The target is regulator of ribonuclease activity B from Psychromonas ingrahamii.

Target sequence: MEKALSLEELLAEYREETEEIVEAILEDGSNPDAVYMIEHHLSCTDFDVLEKAAIACFKKGYEVTDPEECELEDGSIILSFDVTVEMNLDEEAIMEDIEKLVVLAQSFSIDYDGWGTYPEE

Starting antibody Fv, with VH and VL each numbered sequentially: VH: QVQLVQSGAEVKKPGASVKVSCKGSGYKFTRPIYHWVRQAPGQRLEWIGEIRSYNRIVKYNQKFKGRVTLTVDISASTAYMELSSLRSEDTAVYYCARDAPYSPYIVAIWGQGTLVTVSS VL: DVVMTQSPLSLPVTPGEPASISCRSSQSLLDSNGYNFLNWYLQKPGQSPQLLIYGASRRASGVPDRFSGSGSGTDFTLKISRVEAEDVGVYYCMQLNRKSGTFGQGTKVEIK

In silico complex, binder last:
Amino acid sequence: MEKALSLEELLAEYREETEEIVEAILEDGSNPDAVYMIEHHLSCTDFDVLEKAAIACFKKGYEVTDPEECELEDGSIILSFDVTVEMNLDEEAIMEDIEKLVVLAQSFSIDYDGWGTYPEE
Amino acid sequence: QVQLVQSGAEVKKPGASVKVSCKGSGYKFTRPIYHWVRQAPGQRLEWIGEIRSYNRIVKYNQKFKGRVTLTVDISASTAYMELSSLRSEDTAVYYCARDAPYSPYIVAIWGQGTLVTVSS
Amino acid sequence: DVVMTQSPLSLPVTPGEPASISCRSSQSLLDSNGYNFLNWYLQKPGQSPQLLIYGASRRASGVPDRFSGSGSGTDFTLKISRVEAEDVGVYYCMQLNRKSGTFGQGTKVEIK
């Protein structure tokens, strides 16, 4: 039986990934008390839809990058932008933003592709 | 511990194509960014491109655009590089590598390299 | 296109002496967030490259503290405070941003 993941199941997977990423950052010796730049990645094939989603993120108080064209492995074109947030390396705070952005992405029928950051001293 | 193991050496004629595989293991993150880098004999390292496993976005060094294709099989933790229309100057060791789990801008873990020899 | 230029290209060193390698970028590598997108690698004879320094100045895990990186924007330096026999090989600086990656020419460090 094939099923799409429920929102709850999807968020559980992101929580597990977020725990693993945070653990890896700290194991590399990064400062747990620093302020990190968290980058959330969003994408869509439809420029008008993605632009509206980026504006919605901005109106919710997020910093957003300009959408850019990207090539997929099959040669087709996709559009992507990032939502950036400065915060402590706090798994629960990160998950709160992930939930908001996953819900937003679903409402616009765009993809939430995950997050990354930089090590801090 | 994270390892990247590449496919074996290849000998090709000019005009052929080659496909090199790179299998990752020992790591829980399923969304790496794979990079491909080559080194011709006596030459510098040369970045070929990257593929982001989580959204399949590719970026290529313009020098190789049109001849190189990067793909991933996420479930097998394996990245592939295919280079077509081979020339003798494509003779090089081809490395795969991946990002640090915490930053897409740090190429941290490297495969053992694959020698591709192009000769008539 | 970002051009990365290293000097010197060949660096013979007596064991125990310091070494210094320069890397210059044709464009600033400094991000709006204050990060420099510059990494240093060592390729020992017959081996794959290994990461030494990331973010211009941050030592990768397991790299001895005799290695240090400095610089910002377009000018960067890798220093080895006391060269050991195991440090021989070719050192590369690399820029990697959201668009592309570029390596310097390499600096071959040898024991004289």
């Amino acid at each position: 039986m094939e099923k799409a993941l429920s929102l709850e199941e999807l968020l559980a997977e992101y929580r597990e990934e977020t725990e693993e990423i945070v653990e890896a950052i700290l194991e590399d010796g990064s400062n747990p008390d620093a302020v990190y730049m968290i980058e959330h990645h969003l994408s869509c094939t439809d420029f008008d839809v993605l632009e509206k989603a980026a504006i919605a993120c901005f109106k919710k108080g997020y910093e957003v990058t300009d959408p850019e064209e990207c090539e997929l492995e099959d040669g087709s074109i996709i559009l992507s932008f990032d939502v950036t947030v400065e915060m402590n390396l706090d798994e629960e705070a990160i998950m709160e933003d992930i939930e908001k952005l996953v819900v937003l992405a679903q409402s616009f029928s765009i993809d939430y592709d995950g997050w990354g950051t930089y090590p801090e001293e | 511990q994270v390892q990247l193991v590449q496919s074996g050496a290849e000998v090709k004629k000019p005009g052929a194509s080659v496909k090199v595989s790179c299998k990752g293991s020992g790591y829980k993150f399923t969304r790496p960014i794979y990079h491909w880098v080559r080194q011709a004999p006596g030459q510098r390292l040369e970045w070929i491109g990257e593929i982001r496993s989580y959204n399949r976005i590719v970026k290529y060094n313009q020098k190789f655009k049109g001849r190189v294709t990067l793909t991933v099989d996420i479930s097998a933790s394996t990245a592939y590089m295919e280079l077509s229309s081979l020339r003798s100057e494509d003779t090089a060791v081809y490395y795969c590598a991946r990002d640090a789990p915490y930053s897409p801008y740090i190429v941290a873990i490297w495969g053992q390299g694959t020698l591709v020899t192009v000769s008539s | 296109d970002v051009v990365m230029t290293q000097s010197p290209l060949s660096l013979p060193v007596t064991p125990g002496e310091p070494a210094s390698i320069s890397c210059r970028s044709s464009q600033s590598l400094l991000d709006s967030n204050g990060y420099n997108f510059l990494n240093w690698y060592l390729q020992k004879p017959g081996q794959s490259p290994q990461l030494l320094i990331y973010g211009a100045s941050r030592r990768a895990s397991g790299v001895p503290d005799r290695f240090s990186g400095s610089g910002s924007g377009t000018d960067f330096t890798l220093k080895i405070s006391r060269v050991e026999a195991e440090d021989v090989g070719v050192y590369y600086c690399m820029q990697l941003n959201r668009k592309s990656g570029t390596f310097g020419q390499g600096t071959k460090v040898e024991i004289k």

All structures and outcomes described here come from computation, and none was measured by experiment.

VL Ser61Met leaves the binder's predicted hold on the target about where it starts. The serine, in CDR-L2, only grazes target Asp28, whereas methionine rests against Glu27 on the same helix. Contacts elsewhere are both gained and lost, including the loss of a hydrogen bond from VH Tyr102 to target Asp28, so the changes may cancel. Serine stays.

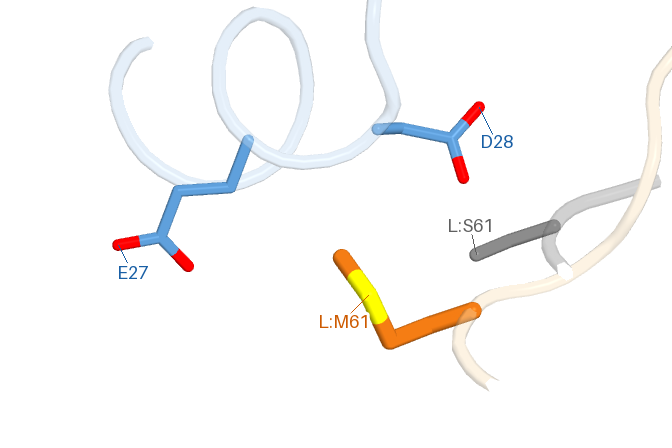
VL Ser61Met is shown with the old side chain gray, the new one orange, and target Glu27 and Asp28 blue. Throughout, dashed lines are the polar contacts of just the one model drawn; the discussion ignores those that don't recur across predictions.

The candidate carrying VL Asn33Tyr roughly matches the starting design in predicted binding. Both side chains lie against target Met37 from CDR-L1, and the larger tyrosine also reaches target Glu86. Nearby VL Tyr35 loses its packing with target Tyr118, which may offset the addition. The replacement is not kept.

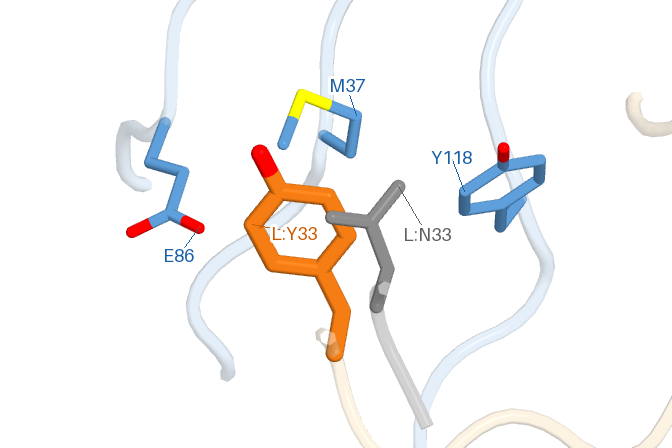
VL Asn33Tyr is shown with target Met37, Glu86 and Tyr118.

VL Arg58Tyr seems to leave computed affinity intact. In CDR-L2, arginine lies along Pro119 and Glu121 of the target's tail. Tyrosine keeps these contacts, adds target Glu120 and hydrogen-bonds to the Pro119 backbone, but VL Tyr54 loses its hydrogen bond to target Asp28. Arginine remains.

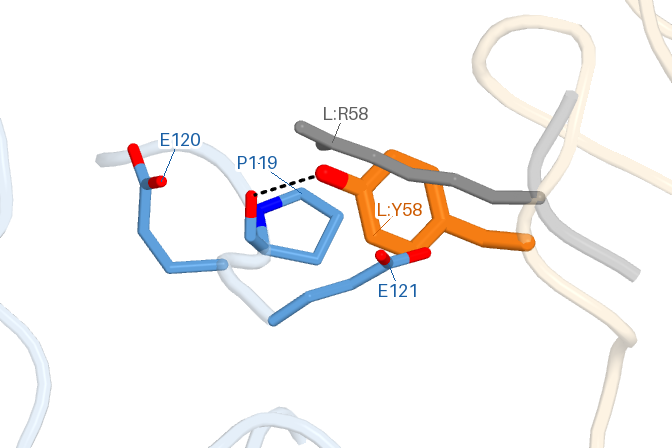
VL Arg58Tyr is shown with target Pro119, Glu120 and Glu121.

If VL Arg58Val is made instead, the binder is expected to bind about equally well. The short valine keeps only the contact with target Glu121, suggesting that neither length nor positive charge is essential here. The starting design stands.

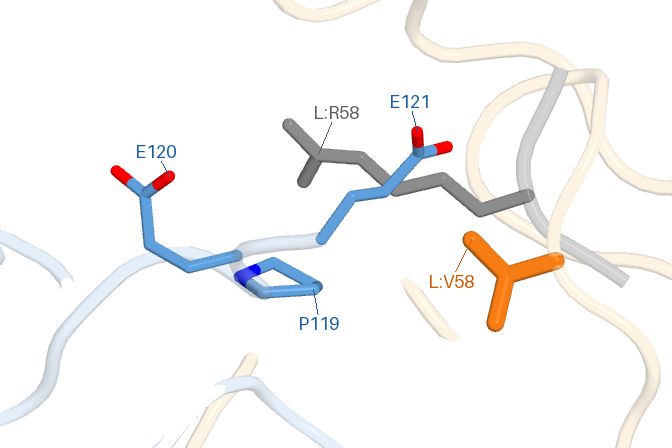
VL Arg58Val is shown with target Pro119, Glu120 and Glu121.

VH Val58Arg leaves the modelled hold far looser than that of the starting design. This CDR-H2 valine pairs backbone to backbone with Glu71 on a target strand and nestles against target Glu71, Leu72 and Glu73. Arginine preserves all this, adding a salt bridge to Glu71 and a hydrogen bond to the Glu73 backbone. Although VH Arg31 loses a salt bridge, the contacts do not explain so large a drop. Valine is retained.

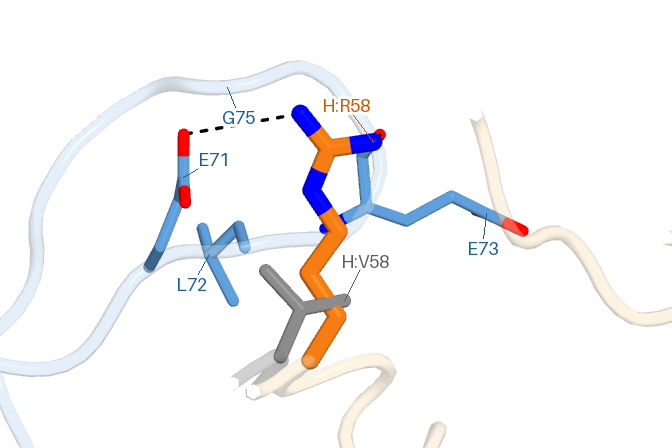
VH Val58Arg is shown with target Glu71, Leu72 and Glu73.

A candidate combining VH Phe29Ser and VH Thr30Arg slightly outperforms the starting design in predicted binding. In CDR-H1, phenylalanine leans on target Glu20, while serine hydrogen-bonds to it and contacts target Glu16 and Glu17. Threonine has no stable partner, and arginine just brushes this acidic helix, where its charge may be welcome. This comparison cannot separate the two replacements, and both enter the best design so far.

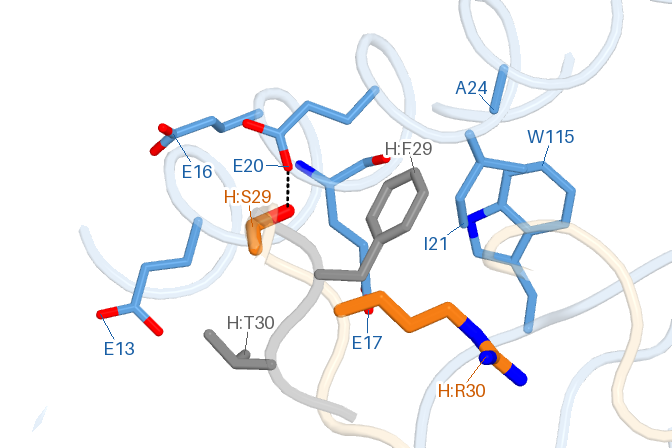
VH Phe29Ser and Thr30Arg are shown with target residues including Glu16, Glu17, Glu20 and Ile21.

On this background, VL Asn33Tyr seems to diminish predicted affinity. Tyrosine keeps the contact with target Met37 and now adds target Tyr118, while VH Lys28 and Pro101 lose their packing against the target helix. The ring helps in neither background, though why it costs more here is unclear. Asparagine stays.

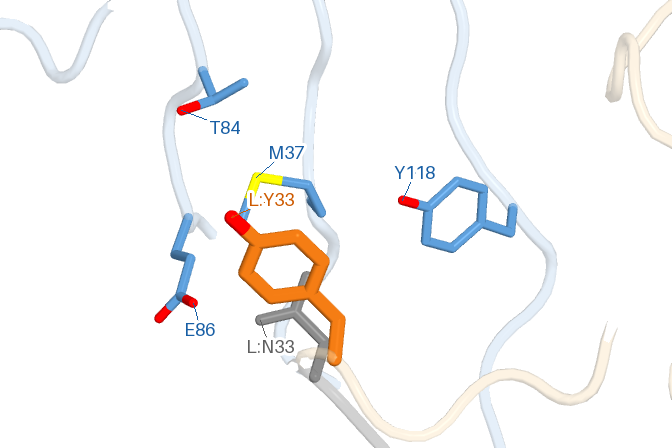
VL Asn33Tyr is shown with target Met37, Thr84, Glu86 and Tyr118.

If VH Ser29Phe restores the phenylalanine, the binder is predicted to bind about as well as the best design so far. The serine's hydrogen bonds to target Glu20 vanish, and the ring finds no lasting contact. Those bonds thus appear dispensable, making VH Arg30 the likelier source of the earlier slight gain. Serine is nevertheless carried forward.

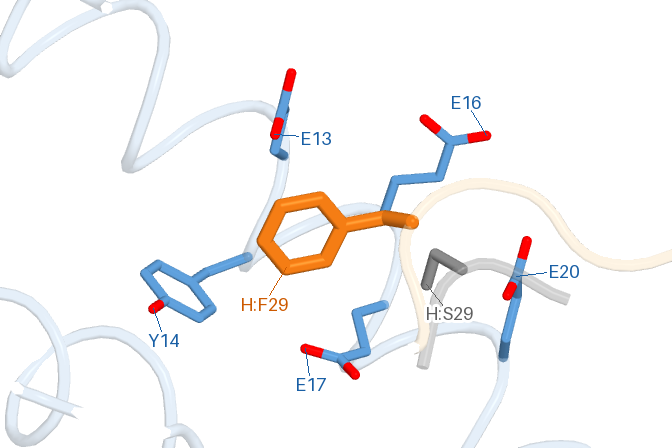
VH Ser29Phe is shown with target residues including Glu16, Glu17 and Glu20.

Together, VH Ile51Lys and VL Arg58His loosen the predicted hold relative to the best design so far. In CDR-H2, lysine keeps the isoleucine's contact with target Glu73 and adds a salt bridge. Histidine meets target Pro119 but gives up the arginine's hydrogen bonds to target Ser30 and Glu120. The binder also shifts, and VH Tyr54 and Asn55 lose their packing with target Asp113. Neither replacement can be blamed alone, and both are dropped.

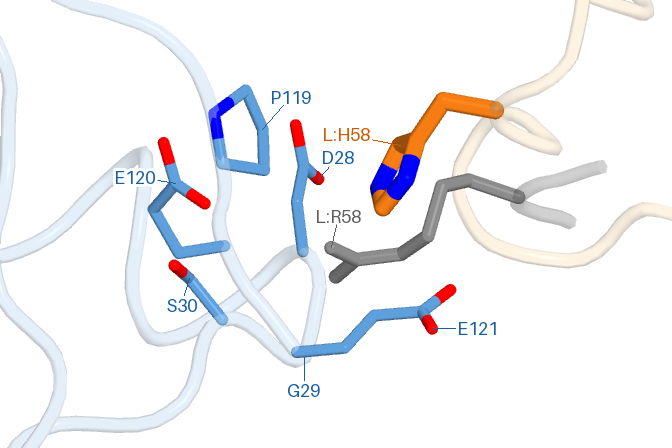
VL Arg58His is shown with target residues including Ser30, Pro119, Glu120 and Glu121.

The candidate with VH Arg30Lys and VH Pro101Val roughly equals the best design so far in computed binding. Lysine, like arginine, skims the acidic helix and keeps a positive charge there. In CDR-H3, valine retains the proline's contact with target Ala24 and adds target Ile21. Preserving the general chemistry may explain the tie, and neither replacement is kept.

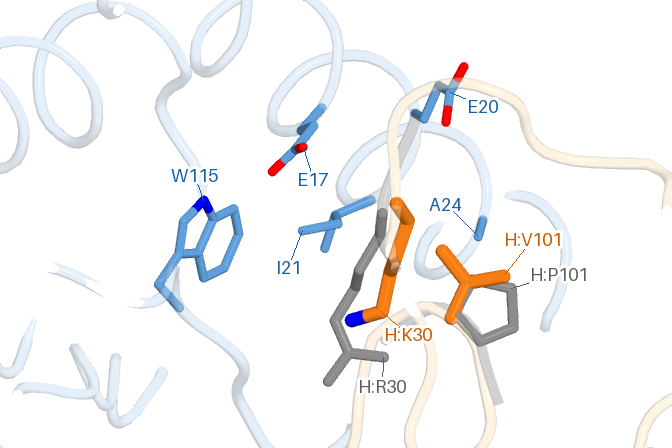
VH Arg30Lys and Pro101Val are shown with target Glu17, Glu20, Ile21, Ala24 and Trp115.

VH Arg52Asn with VH Ala108Lys seems to enhance predicted affinity. VH position 52, in CDR-H2, has no persistent target contact before or after. In CDR-H3, lysine forms a salt bridge with target Asp28, which the short alanine does not engage. That bridge is a plausible cause, although the pair alone cannot establish it. Both replacements join the best design so far.

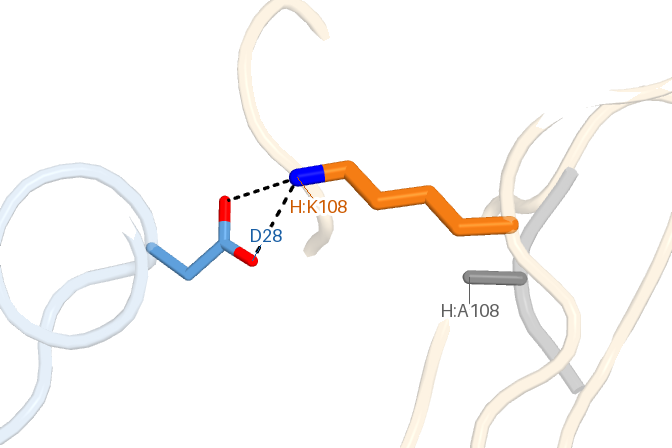
VH Ala108Lys is shown with target Asp28.

If VH Val58Tyr is added, the binder is expected to bind worse. The backbone bond to target Glu71 survives, but packing against target Glu71 and Leu72 is lost, as is the salt bridge from framework VH Lys65 to Glu71. Since arginine also fares badly, this site probably prefers a compact, beta-branched residue suited to strand pairing. Valine stays.

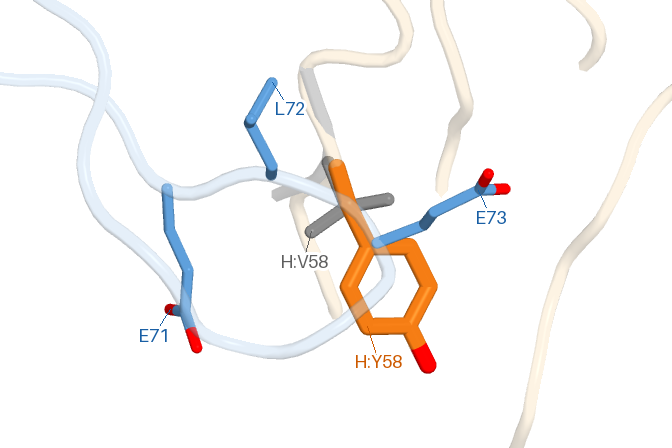
VH Val58Tyr is shown with target Glu71, Leu72 and Glu73.

VH Pro101Arg leaves the computed hold looser than that of the best design so far. Arginine keeps the proline's contacts with target Glu20, Ile21 and Ala24 and adds a salt bridge to Glu20, so the local contacts do not explain the decline. Given that valine is tolerated in a paired replacement, this partly hydrophobic patch may favor small nonpolar side chains. Proline is retained.

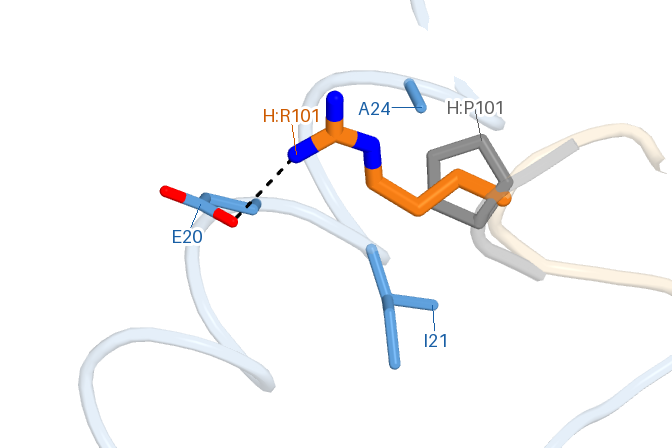
VH Pro101Arg is shown with target Glu20, Ile21 and Ala24.

The candidate bearing VL Arg58Lys about matches the best design so far in modelled binding. Lysine still touches target Glu121, without the arginine's salt bridge, and hydrogen-bonds to the target backbone at Glu120 rather than Gly29. The tail again appears to accept varied partners, and arginine remains.

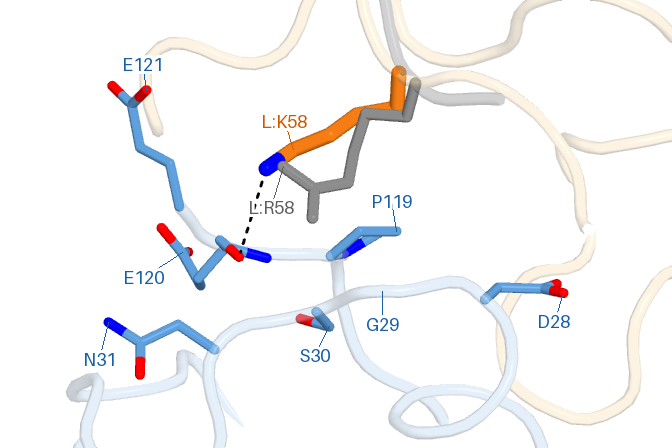
VL Arg58Lys is shown with target residues including Gly29, Glu120 and Glu121.

The reversal VH Lys108Ala seems to diminish computed affinity. Alanine loses the salt bridge to target Asp28, and contacts that arrived with the earlier pair also disappear, including VH Pro101 with target Ile21 and VL Tyr35 with target Pro119. Because VH Asn52 is still present, this candidate isolates the lysine as a contributor, and the lysine is kept.

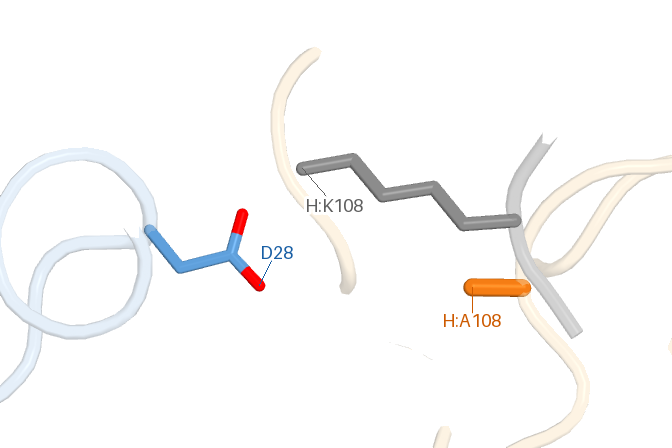
VH Lys108Ala is shown with target Asp28.

If VL Lys99Tyr is made, the binder is predicted to bind slightly better than the best design so far. The CDR-L3 lysine has no regular partner on the target, and tyrosine only grazes target Glu68. So faint a contact hardly explains the gain, but the tyrosine is carried forward.

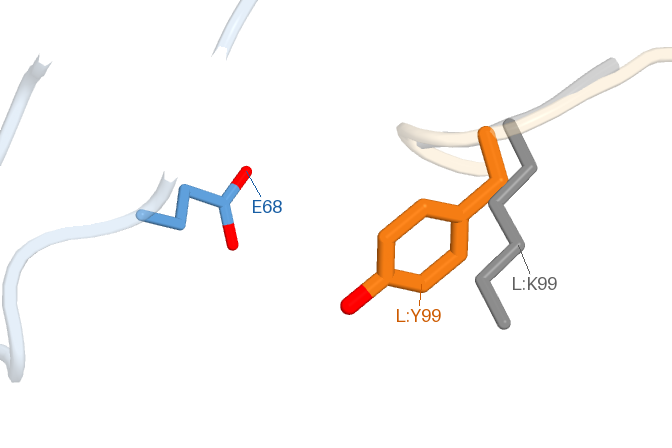
VL Lys99Tyr is shown with target Glu68.

VH Pro104Gln leaves the predicted hold slightly tighter again. The CDR-H3 proline makes no sustained contact, whereas glutamine just reaches His41 on a target strand, and VL Asn33 regains its packing with target Met37. Removing the proline's backbone constraint may let the loop settle more comfortably, though the contacts do not establish this. Glutamine is kept.

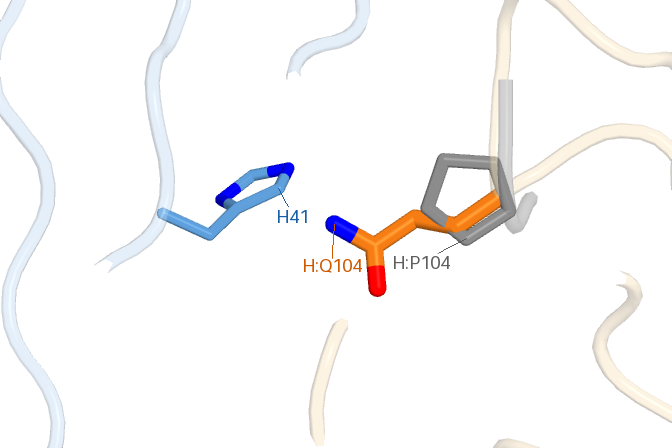
VH Pro104Gln is shown with target His41.

The best design overall carries VH Phe29Ser, Thr30Arg, Arg52Asn, Pro104Gln and Ala108Lys, together with VL Lys99Tyr. It is predicted to bind far better than the starting design, and its interface is modelled with confidence.

Its sequence is: VH: QVQLVQSGAEVKKPGASVKVSCKGSGYKSRRPIYHWVRQAPGQRLEWIGEINSYNRIVKYNQKFKGRVTLTVDISASTAYMELSSLRSEDTAVYYCARDAPYSQYIVKIWGQGTLVTVSS VL: DVVMTQSPLSLPVTPGEPASISCRSSQSLLDSNGYNFLNWYLQKPGQSPQLLIYGASRRASGVPDRFSGSGSGTDFTLKISRVEAEDVGVYYCMQLNRYSGTFGQGTKVEIK

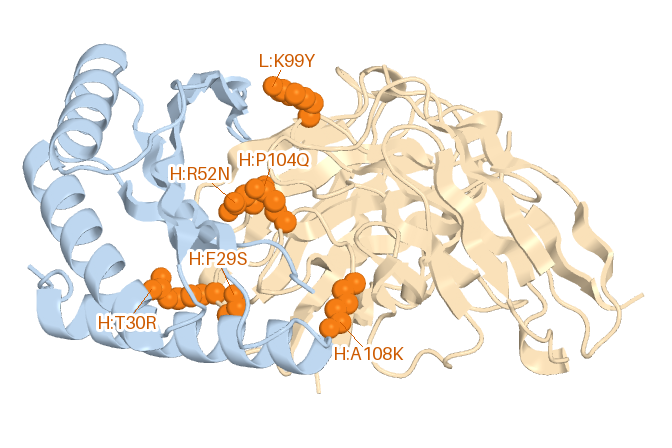
The whole final complex shows the target in pale blue, the binder in pale orange, and side chains that differ from the start as orange spheres.

Against this acidic target, the predictions favor positive charge at particular places. The clearest is VH Lys108, opposite target Asp28. Weaker evidence supports a basic residue at VH position 30, whose arginine ends up paired with target Glu13. Compact nonpolar side chains are favored at VH position 58, where CDR-H2 pairs with the target backbone at Glu71 and Glu73, and at VH position 101, against target Ile21 and Ala24.

In the models, VH Tyr102, Tyr105 and Ile106 and VL Tyr35, Phe37 and Tyr54 form a largely aromatic surface around target Tyr118 and Pro119, although no candidate tests them. VL Tyr99 and VH Gln104 bring small predicted gains, and VL position 58 accepts arginine, lysine, tyrosine or valine. The predictions argue against large residues at VH position 58, arginine at VH position 101, tyrosine at VL position 33, and VH Lys51 combined with VL His58. Several of these add a salt bridge yet lower predicted affinity, so a positive charge appears to help only where the side chain also fits.